# Nanobody contacts on the helix and strands of a GNAT family acetyltransferase

The surface covered by the nanobody comprised a helix near the target's C-terminus, the strands beside it and their adjoining loops. The target was a GNAT family acetyltransferase from Lachnospiraceae, possibly a single domain of it. All structures were computed models, and the binding outcomes were predicted from them, not measured.

Target sequence: MVQRKDLLHLSFYEKSPYLGSDGPLRYRIEKSEEGEDDAKKKVMKVTIWPGPFSFDKTPEEKMSSVNFEFKEEALDEIAKWISEKSSEMKES

Starting nanobody: DVQLQASGGGSVQAGGSLRLSCVASQNGSWSLLHGWYRQVPGSQRERVALIFGGFITIAGSVEGRFTISRDNAKNSIYLQMNNLKPEDSAVYYCRASDLREYWGQGTQVTVSS

Co-folded model of the target and the binder:
Amino acid sequence: MVQRKDLLHLSFYEKSPYLGSDGPLRYRIEKSEEGEDDAKKKVMKVTIWPGPFSFDKTPEEKMSSVNFEFKEEALDEIAKWISEKSSEMKES
Amino acid sequence: DVQLQASGGGSVQAGGSLRLSCVASQNGSWSLLHGWYRQVPGSQRERVALIFGGFITIAGSVEGRFTISRDNAKNSIYLQMNNLKPEDSAVYYCRASDLREYWGQGTQVTVSS
Repeated sequence: MVQRKDLLHLSFYEKSPYLGSDGPLRYRIEKSEEGEDDAKKKVMKVTIWPGPFSFDKTPEEKMSSVNFEFKEEALDEIAKWISEKSSEMKES
Repeated sequence: DVQLQASGGGSVQAGGSLRLSCVASQNGSWSLLHGWYRQVPGSQRERVALIFGGFITIAGSVEGRFTISRDNAKNSIYLQMNNLKPEDSAVYYCRASDLREYWGQGTQVTVSS
């Protein structure tokens, strides 16, 4: 289970992605952009994939990404979302 | 937004086979976490199979009989159902999950003795 306390403050993501895992689920949280030209805005891009390989060693076709608002409150939503996906993988 | 279209259901005698298909529209975000669920009237919807990248789980009640697969080129997932039993009769739904949850409309599977 991923909790908000397992994730860093927003200021970290201005400079660097964060990589973590929860059982078989791997995740990467990073600053990104969405939209075009005048409508571009910062977002928090969260990528998940099944292990065992790292982000760089996993084919993009095995990954799923979603965007959240680039703000501190979104990190609570991100922790919850990652935990939900991890839990779905563990169900039998 | 993603739209899911399920098909392939029908009536079959026990011991028979069916292949369900679920096609996803590719307008907007895509997700690789998909599943097949089934529901008998009056009961909760239960998960039958999940596929996520190369990770697959199959419910114990259908293990060895059902197989889930994905064709990325066609944005489709499949449920191959072999050695069907009357207990497998249900409406089968496909599901895709990313930030939001998307469900197909369901396809009826009826297995007679």

Residues were numbered sequentially along each chain. Every mutation was made in the nanobody, and each mutant was built from and compared with the current lead, initially the starting design.

## The helix and neighbouring strands

Changing leucine 33 to valine in CDR1 and serine 97 to threonine in CDR3 sharply reduced predicted binding. Leu33 had packed against target Lys85, and Ser97 had hydrogen-bonded to it. The mutant could not be placed reliably, perhaps because two β-branched side chains fitted poorly around this lysine.

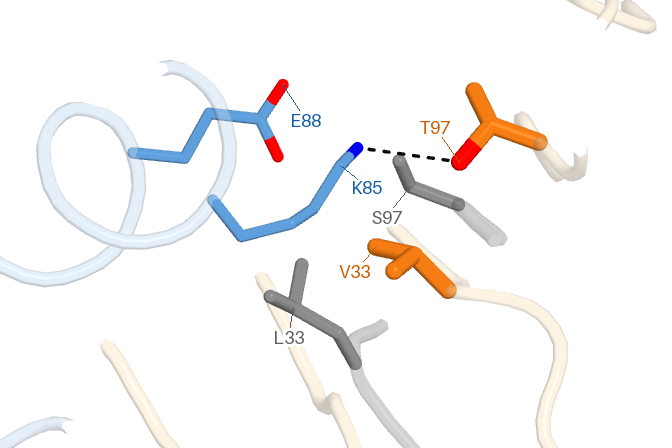
Leucine 33 to valine and serine 97 to threonine near target Lys85 and Glu88, with old side chains gray, new ones orange and target residues blue. The close-ups each come from a single predicted structure, whose polar contacts are dashed; some don't hold up in repeat predictions, and the text doesn't count them.

Phenylalanine 52 to tyrosine in CDR2, with serine 97 to glycine, was expected to reduce affinity greatly. Phe52 had occupied a largely hydrophobic patch including target Ile48, Trp49, Pro50 and Met89. No dependable complex emerged; burying a hydroxyl there or losing the serine's hydrogen bond could have been responsible.

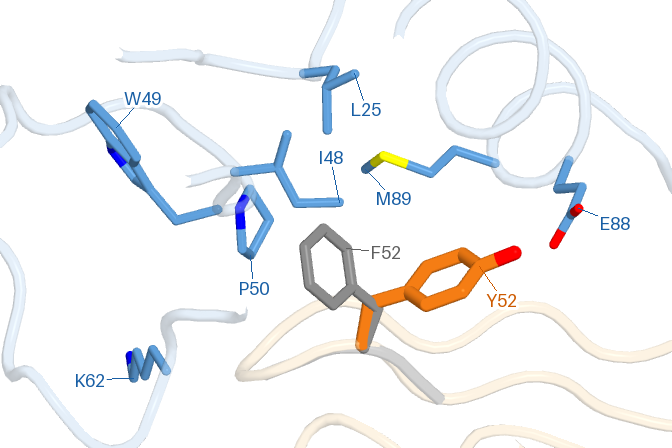
Phenylalanine 52 to tyrosine, overlaid on the earlier pose beside target Ile48, Trp49, Pro50 and Met89.

Glycine 53 to arginine, in CDR2, also lowered predicted binding steeply. The glycine had only grazed target Pro50 and Lys62. The mutant's placement was uncertain, and a long, positive side chain plausibly crowded the site or repelled the lysine.

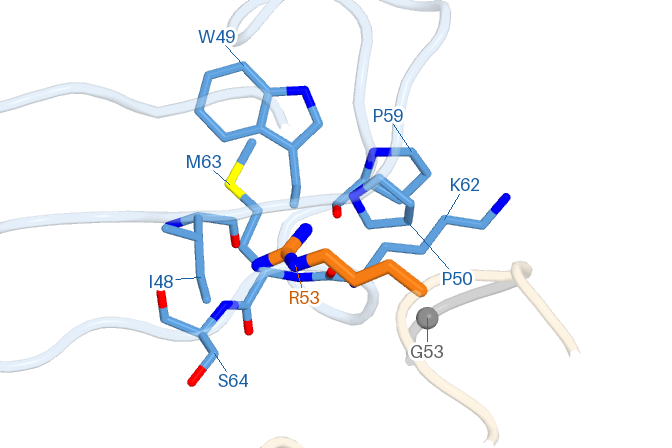
Glycine 53 to arginine, overlaid on the earlier pose near target Pro50 and Lys62.

Leucine 33 to phenylalanine, with phenylalanine 55 to tyrosine in CDR2, improved predicted binding. Phe33 extended the leucine's packing on target Lys85 to Ile48, Glu88 and Met89. Tyr55 retained target Pro50 and Met89, reached Pro24 and hydrogen-bonded to the Met89 backbone. Either gain could have mattered, and both mutations entered the current lead.

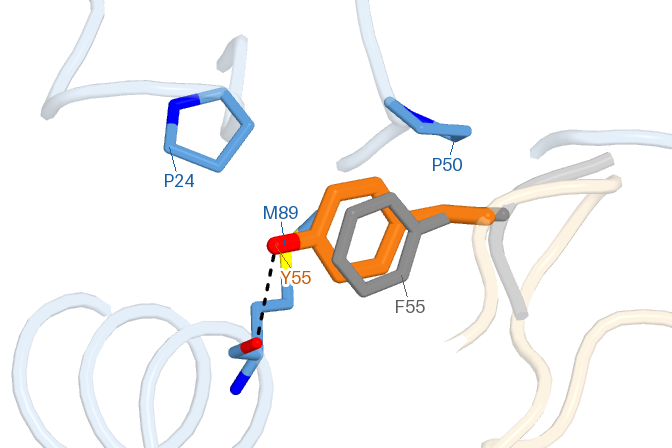
Phenylalanine 55 to tyrosine beside target Pro24, Pro50 and Met89.

## The CDR3 patch and the end of the helix

With glycine 53 to alanine and, in CDR3, leucine 99 to asparagine, predicted binding was essentially unchanged. Ala53 packed against target Pro50 and Lys62, while Asn99 kept the leucine's contacts with target Val66 and Trp81 but lost Phe68. A gain may have offset a loss, and neither mutation was kept.

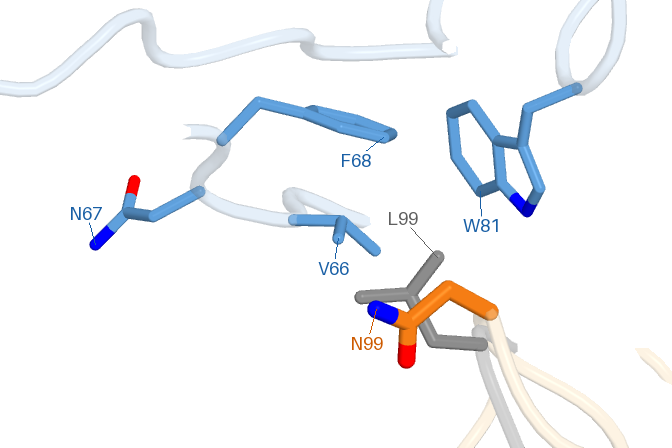
Leucine 99 to asparagine near target Val66, Phe68 and Trp81.

Isoleucine 58 to threonine in CDR2 and leucine 99 to isoleucine left expected affinity much as it was, and the lead stood. Position 58 lost only a glancing contact with target Ser92. Ile99 still packed on target Val66, Phe68 and Trp81, suggesting that either hydrophobic isomer suited this patch.

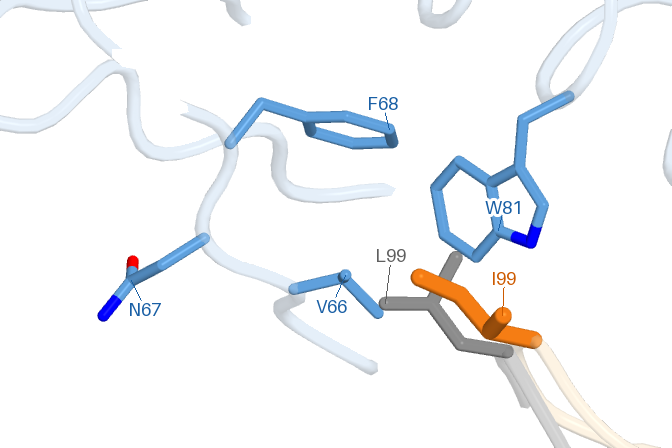
Leucine 99 to isoleucine against target Val66, Phe68 and Trp81.

Two CDR2 mutations, leucine 50 to asparagine and threonine 57 to alanine, reduced predicted binding. Asn50 traded packing on target Glu88 for a hydrogen bond to its backbone, and position 57 remained marginal. Nanobody Tyr55 also lost its bond to target Met89. The new polar contact apparently did not repay these losses.

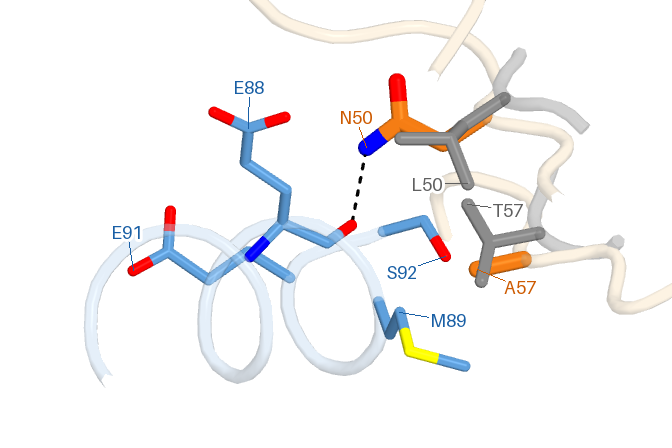
Threonine 57 to alanine and leucine 50 to asparagine near target Glu88, Met89, Glu91 and Ser92.

Isoleucine 58 to proline, with arginine 95 to lysine in CDR3, made little difference to predicted binding and was not adopted. Pro58 stayed peripheral. Lys95 lost the arginine's salt bridge to target Glu88 but also its proximity to positively charged Lys85, effects that may have cancelled. The hydrogen bond to the target's Met89 backbone passed from nanobody Tyr55 to Thr57.

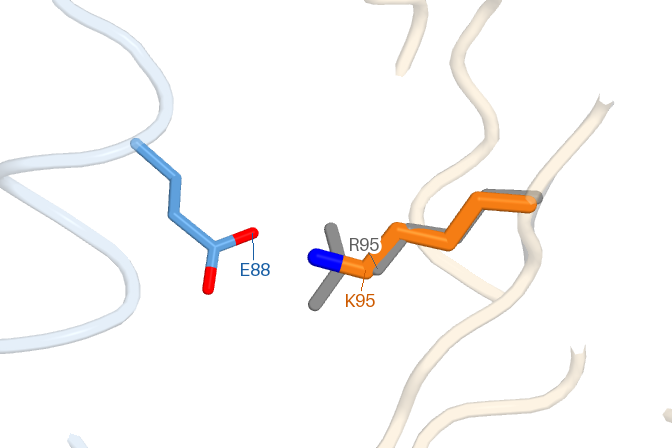
Arginine 95 to lysine near target Glu88.

## The loops and strand around target Pro50 and Ser64

Predicted binding fell markedly with serine 31 to arginine in CDR1 and phenylalanine 52 to isoleucine. Ser31 had hydrogen-bonded to the backbone of target Met63 and packed on Ser64, while Phe52 had filled the hydrophobic patch. The mutant yielded no trustworthy arrangement; added bulk at 31 or the missing ring at 52 might explain this.

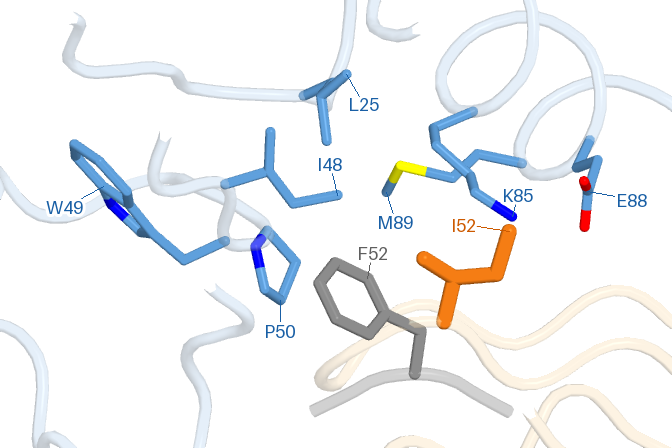
Phenylalanine 52 to isoleucine, overlaid on the earlier pose near target Leu25, Ile48, Trp49, Pro50 and Met89.

Glycine 53 to valine was expected to enhance affinity and joined the current lead. Valine packed on target Pro50 and Lys62, which glycine had scarcely reached, and nanobody Leu32 also met Lys62. Taken with the alanine and arginine mutants, this suggested room for a compact, nonpolar side chain.

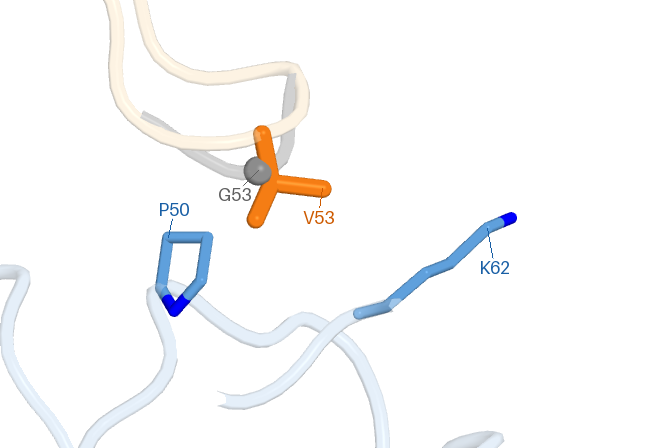
Glycine 53 to valine beside target Pro50 and Lys62.

Serine 31 to asparagine and threonine 57 to isoleucine improved predicted binding, and both were carried forward. Ser31 had by then only brushed target Ser64, whereas Asn31 hydrogen-bonded to the backbones of Glu61 and Met63, packed on Met63 and Ser64, and bonded to Ser64 through its own backbone. Ile57 replaced marginal contacts with packing on target Met89, Lys90 and Glu91. In the framework, nanobody Arg47 shifted a hydrogen bond from the backbone of target Glu91 to that of Lys90, while Leu32 left Lys62. The two mutations' contributions could not be separated.

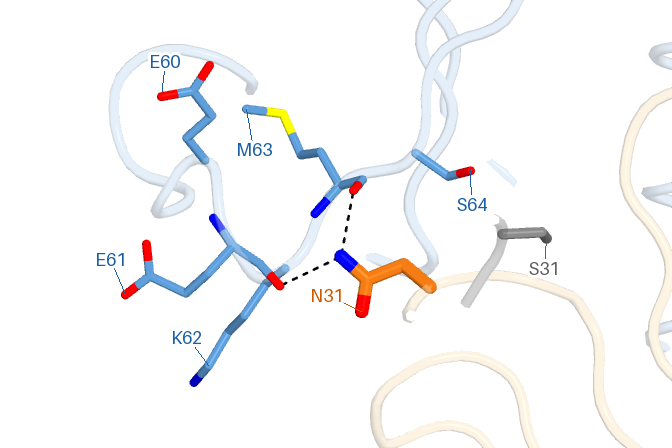
Serine 31 to asparagine alongside target Glu61, Met63 and Ser64.

Asparagine 31 to aspartate, with aspartate 98 to glutamate in CDR3, was expected to reduce affinity. Asp31 lost all the asparagine's steady contacts, whereas Glu98 preserved its backbone hydrogen bonds to target Trp81 and Lys85 and added packing on Val66. Position 31 was the likelier cause, since aspartate lacks the amide's hydrogen-bond donor and brings negative charge near target Glu60 and Glu61.

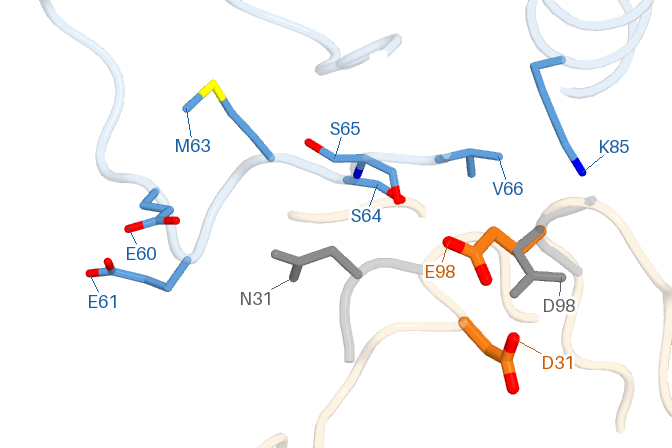
Aspartate 98 to glutamate and asparagine 31 to aspartate near target Glu60, Glu61, Met63, Ser64, Val66 and Lys85.

## The hydrophobic contacts of the three CDRs

Phenylalanine 33 to valine, on its own, greatly reduced predicted binding. The ring had bridged target Ile48 and the helix residues Lys85, Glu88 and Met89. No reliable complex was obtained, and valine was probably too short to span that space.

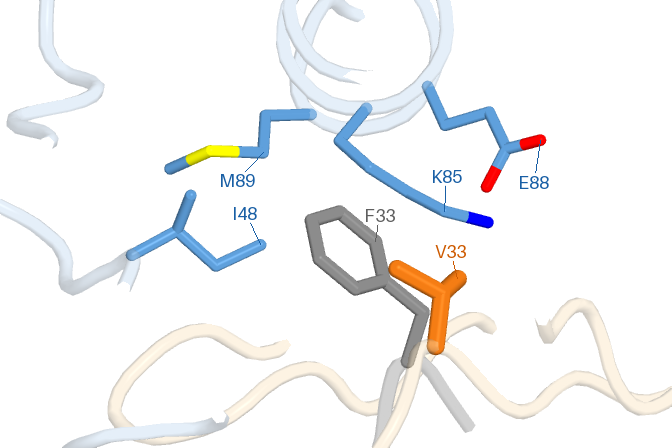
Phenylalanine 33 to valine near target Ile48, Lys85, Glu88 and Met89.

Serine 29 to lysine in CDR1, with phenylalanine 52 to leucine, caused a large fall in expected affinity. The binding geometry was unresolved. Because Ser29 had only skimmed target Ser64, loss of the ring's packing around target Trp49 and Pro50 seemed the more probable cause.

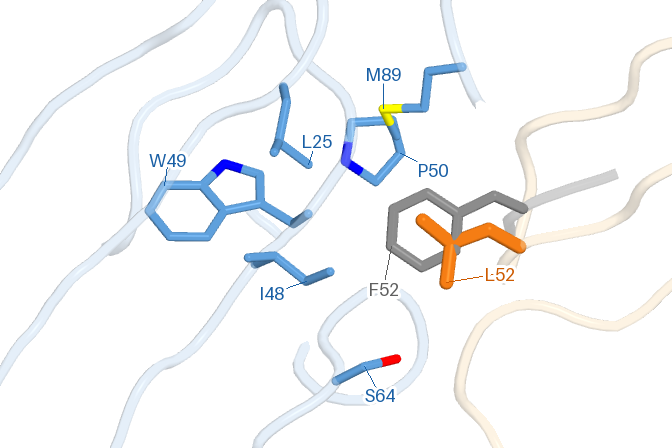
Phenylalanine 52 to leucine near target Ile48, Trp49, Pro50 and Met89.

Predicted binding was severely reduced by leucine 99 to glutamate. Glu99 retained target Val66 but lost Phe68 and Trp81. Since neutral asparagine had been tolerated in a double mutant, the penalty probably reflected placing a charge against this hydrophobic patch.

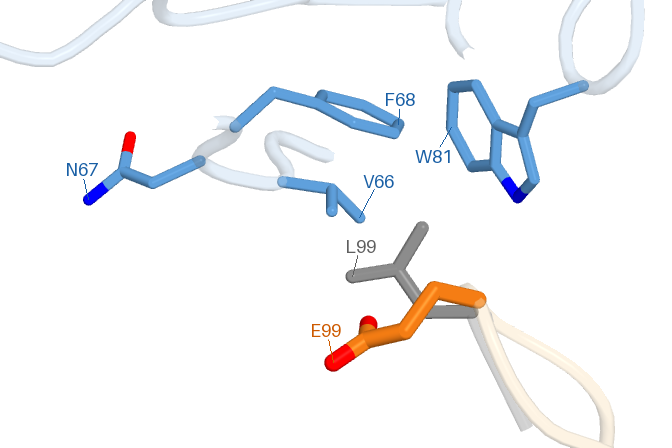
Leucine 99 to glutamate near target Val66, Phe68 and Trp81.

Combining phenylalanine 33 to leucine with arginine 95 to lysine was expected to reduce affinity substantially, and left the pose in doubt. Leucine had served in the starting design, and Lys95 had been tolerated beside Phe33. Both original side chains contacted target Glu88, however, so giving up the ring and the salt bridge together may have loosened the hold on the helix.

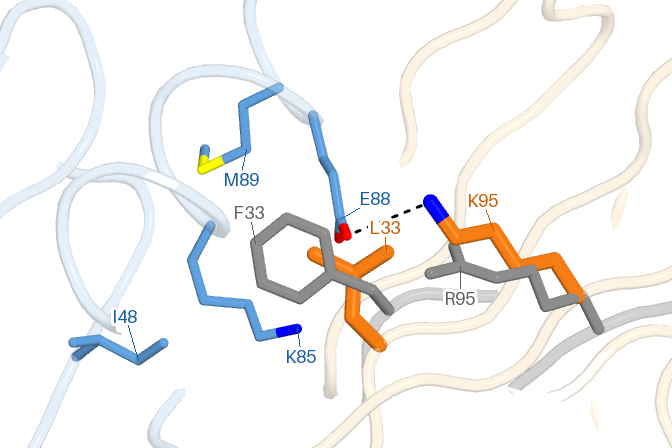
Phenylalanine 33 to leucine and arginine 95 to lysine near target Ile48, Lys85, Glu88 and Met89.

Phenylalanine 52 to methionine and alanine 59 to glycine, both in CDR2, sharply reduced predicted binding, with no credible placement on the target. Ala59 had made no persistent contact. Flexible methionine was probably a poor substitute for the ring against target Ile48, Trp49, Pro50 and Met89, although glycine could also have loosened the nanobody's backbone.

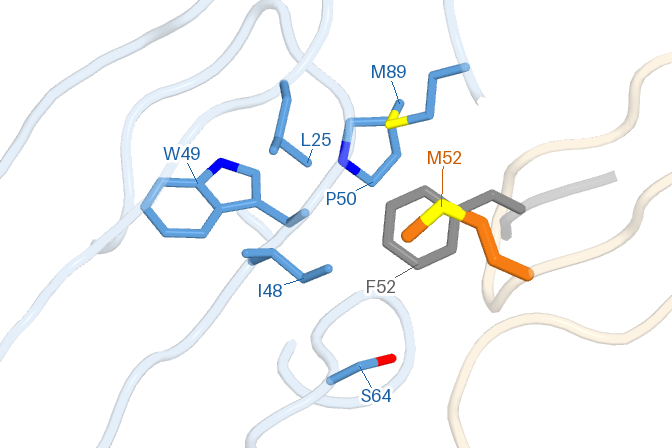
Phenylalanine 52 to methionine near target Ile48, Trp49, Pro50 and Met89.

## The interface as a whole

The best design carried Asn31, Phe33, Val53, Tyr55 and Ile57. Its interface was modelled with confidence, and its predicted binding was greatly improved over the start.

Final nanobody: DVQLQASGGGSVQAGGSLRLSCVASQNGSWNLFHGWYRQVPGSQRERVALIFVGYIIIAGSVEGRFTISRDNAKNSIYLQMNNLKPEDSAVYYCRASDLREYWGQGTQVTVSS

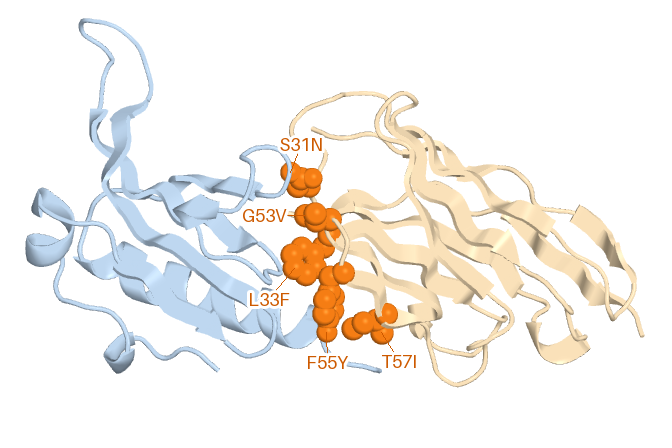
The final complex, with the target pale blue, the nanobody pale orange and side chains differing from the start shown as orange spheres.

The predictions favored aromatic rings at nanobody positions 33 and 52, covering the target from Ile48 and Pro50 to Met89. Valine was poor at 33, and every replacement of Phe52 fared badly, although each came with a second mutation. Around these rings, the preferred side chains were compact and nonpolar at 53, tyrosine at 55, hydrophobic at 50 and 57, and leucine or isoleucine at 99 against target Val66, Phe68 and Trp81.

The favored polar contacts were a neutral amide at 31, facing the target backbone from Glu61 to Ser64, and the helix contacts retained by nanobody Arg47, Arg95, Ser97 and Asp98. Position 58 appeared permissive. The predictions argued against arginine at 53, glutamate at 99 and, less directly, either charge at 31.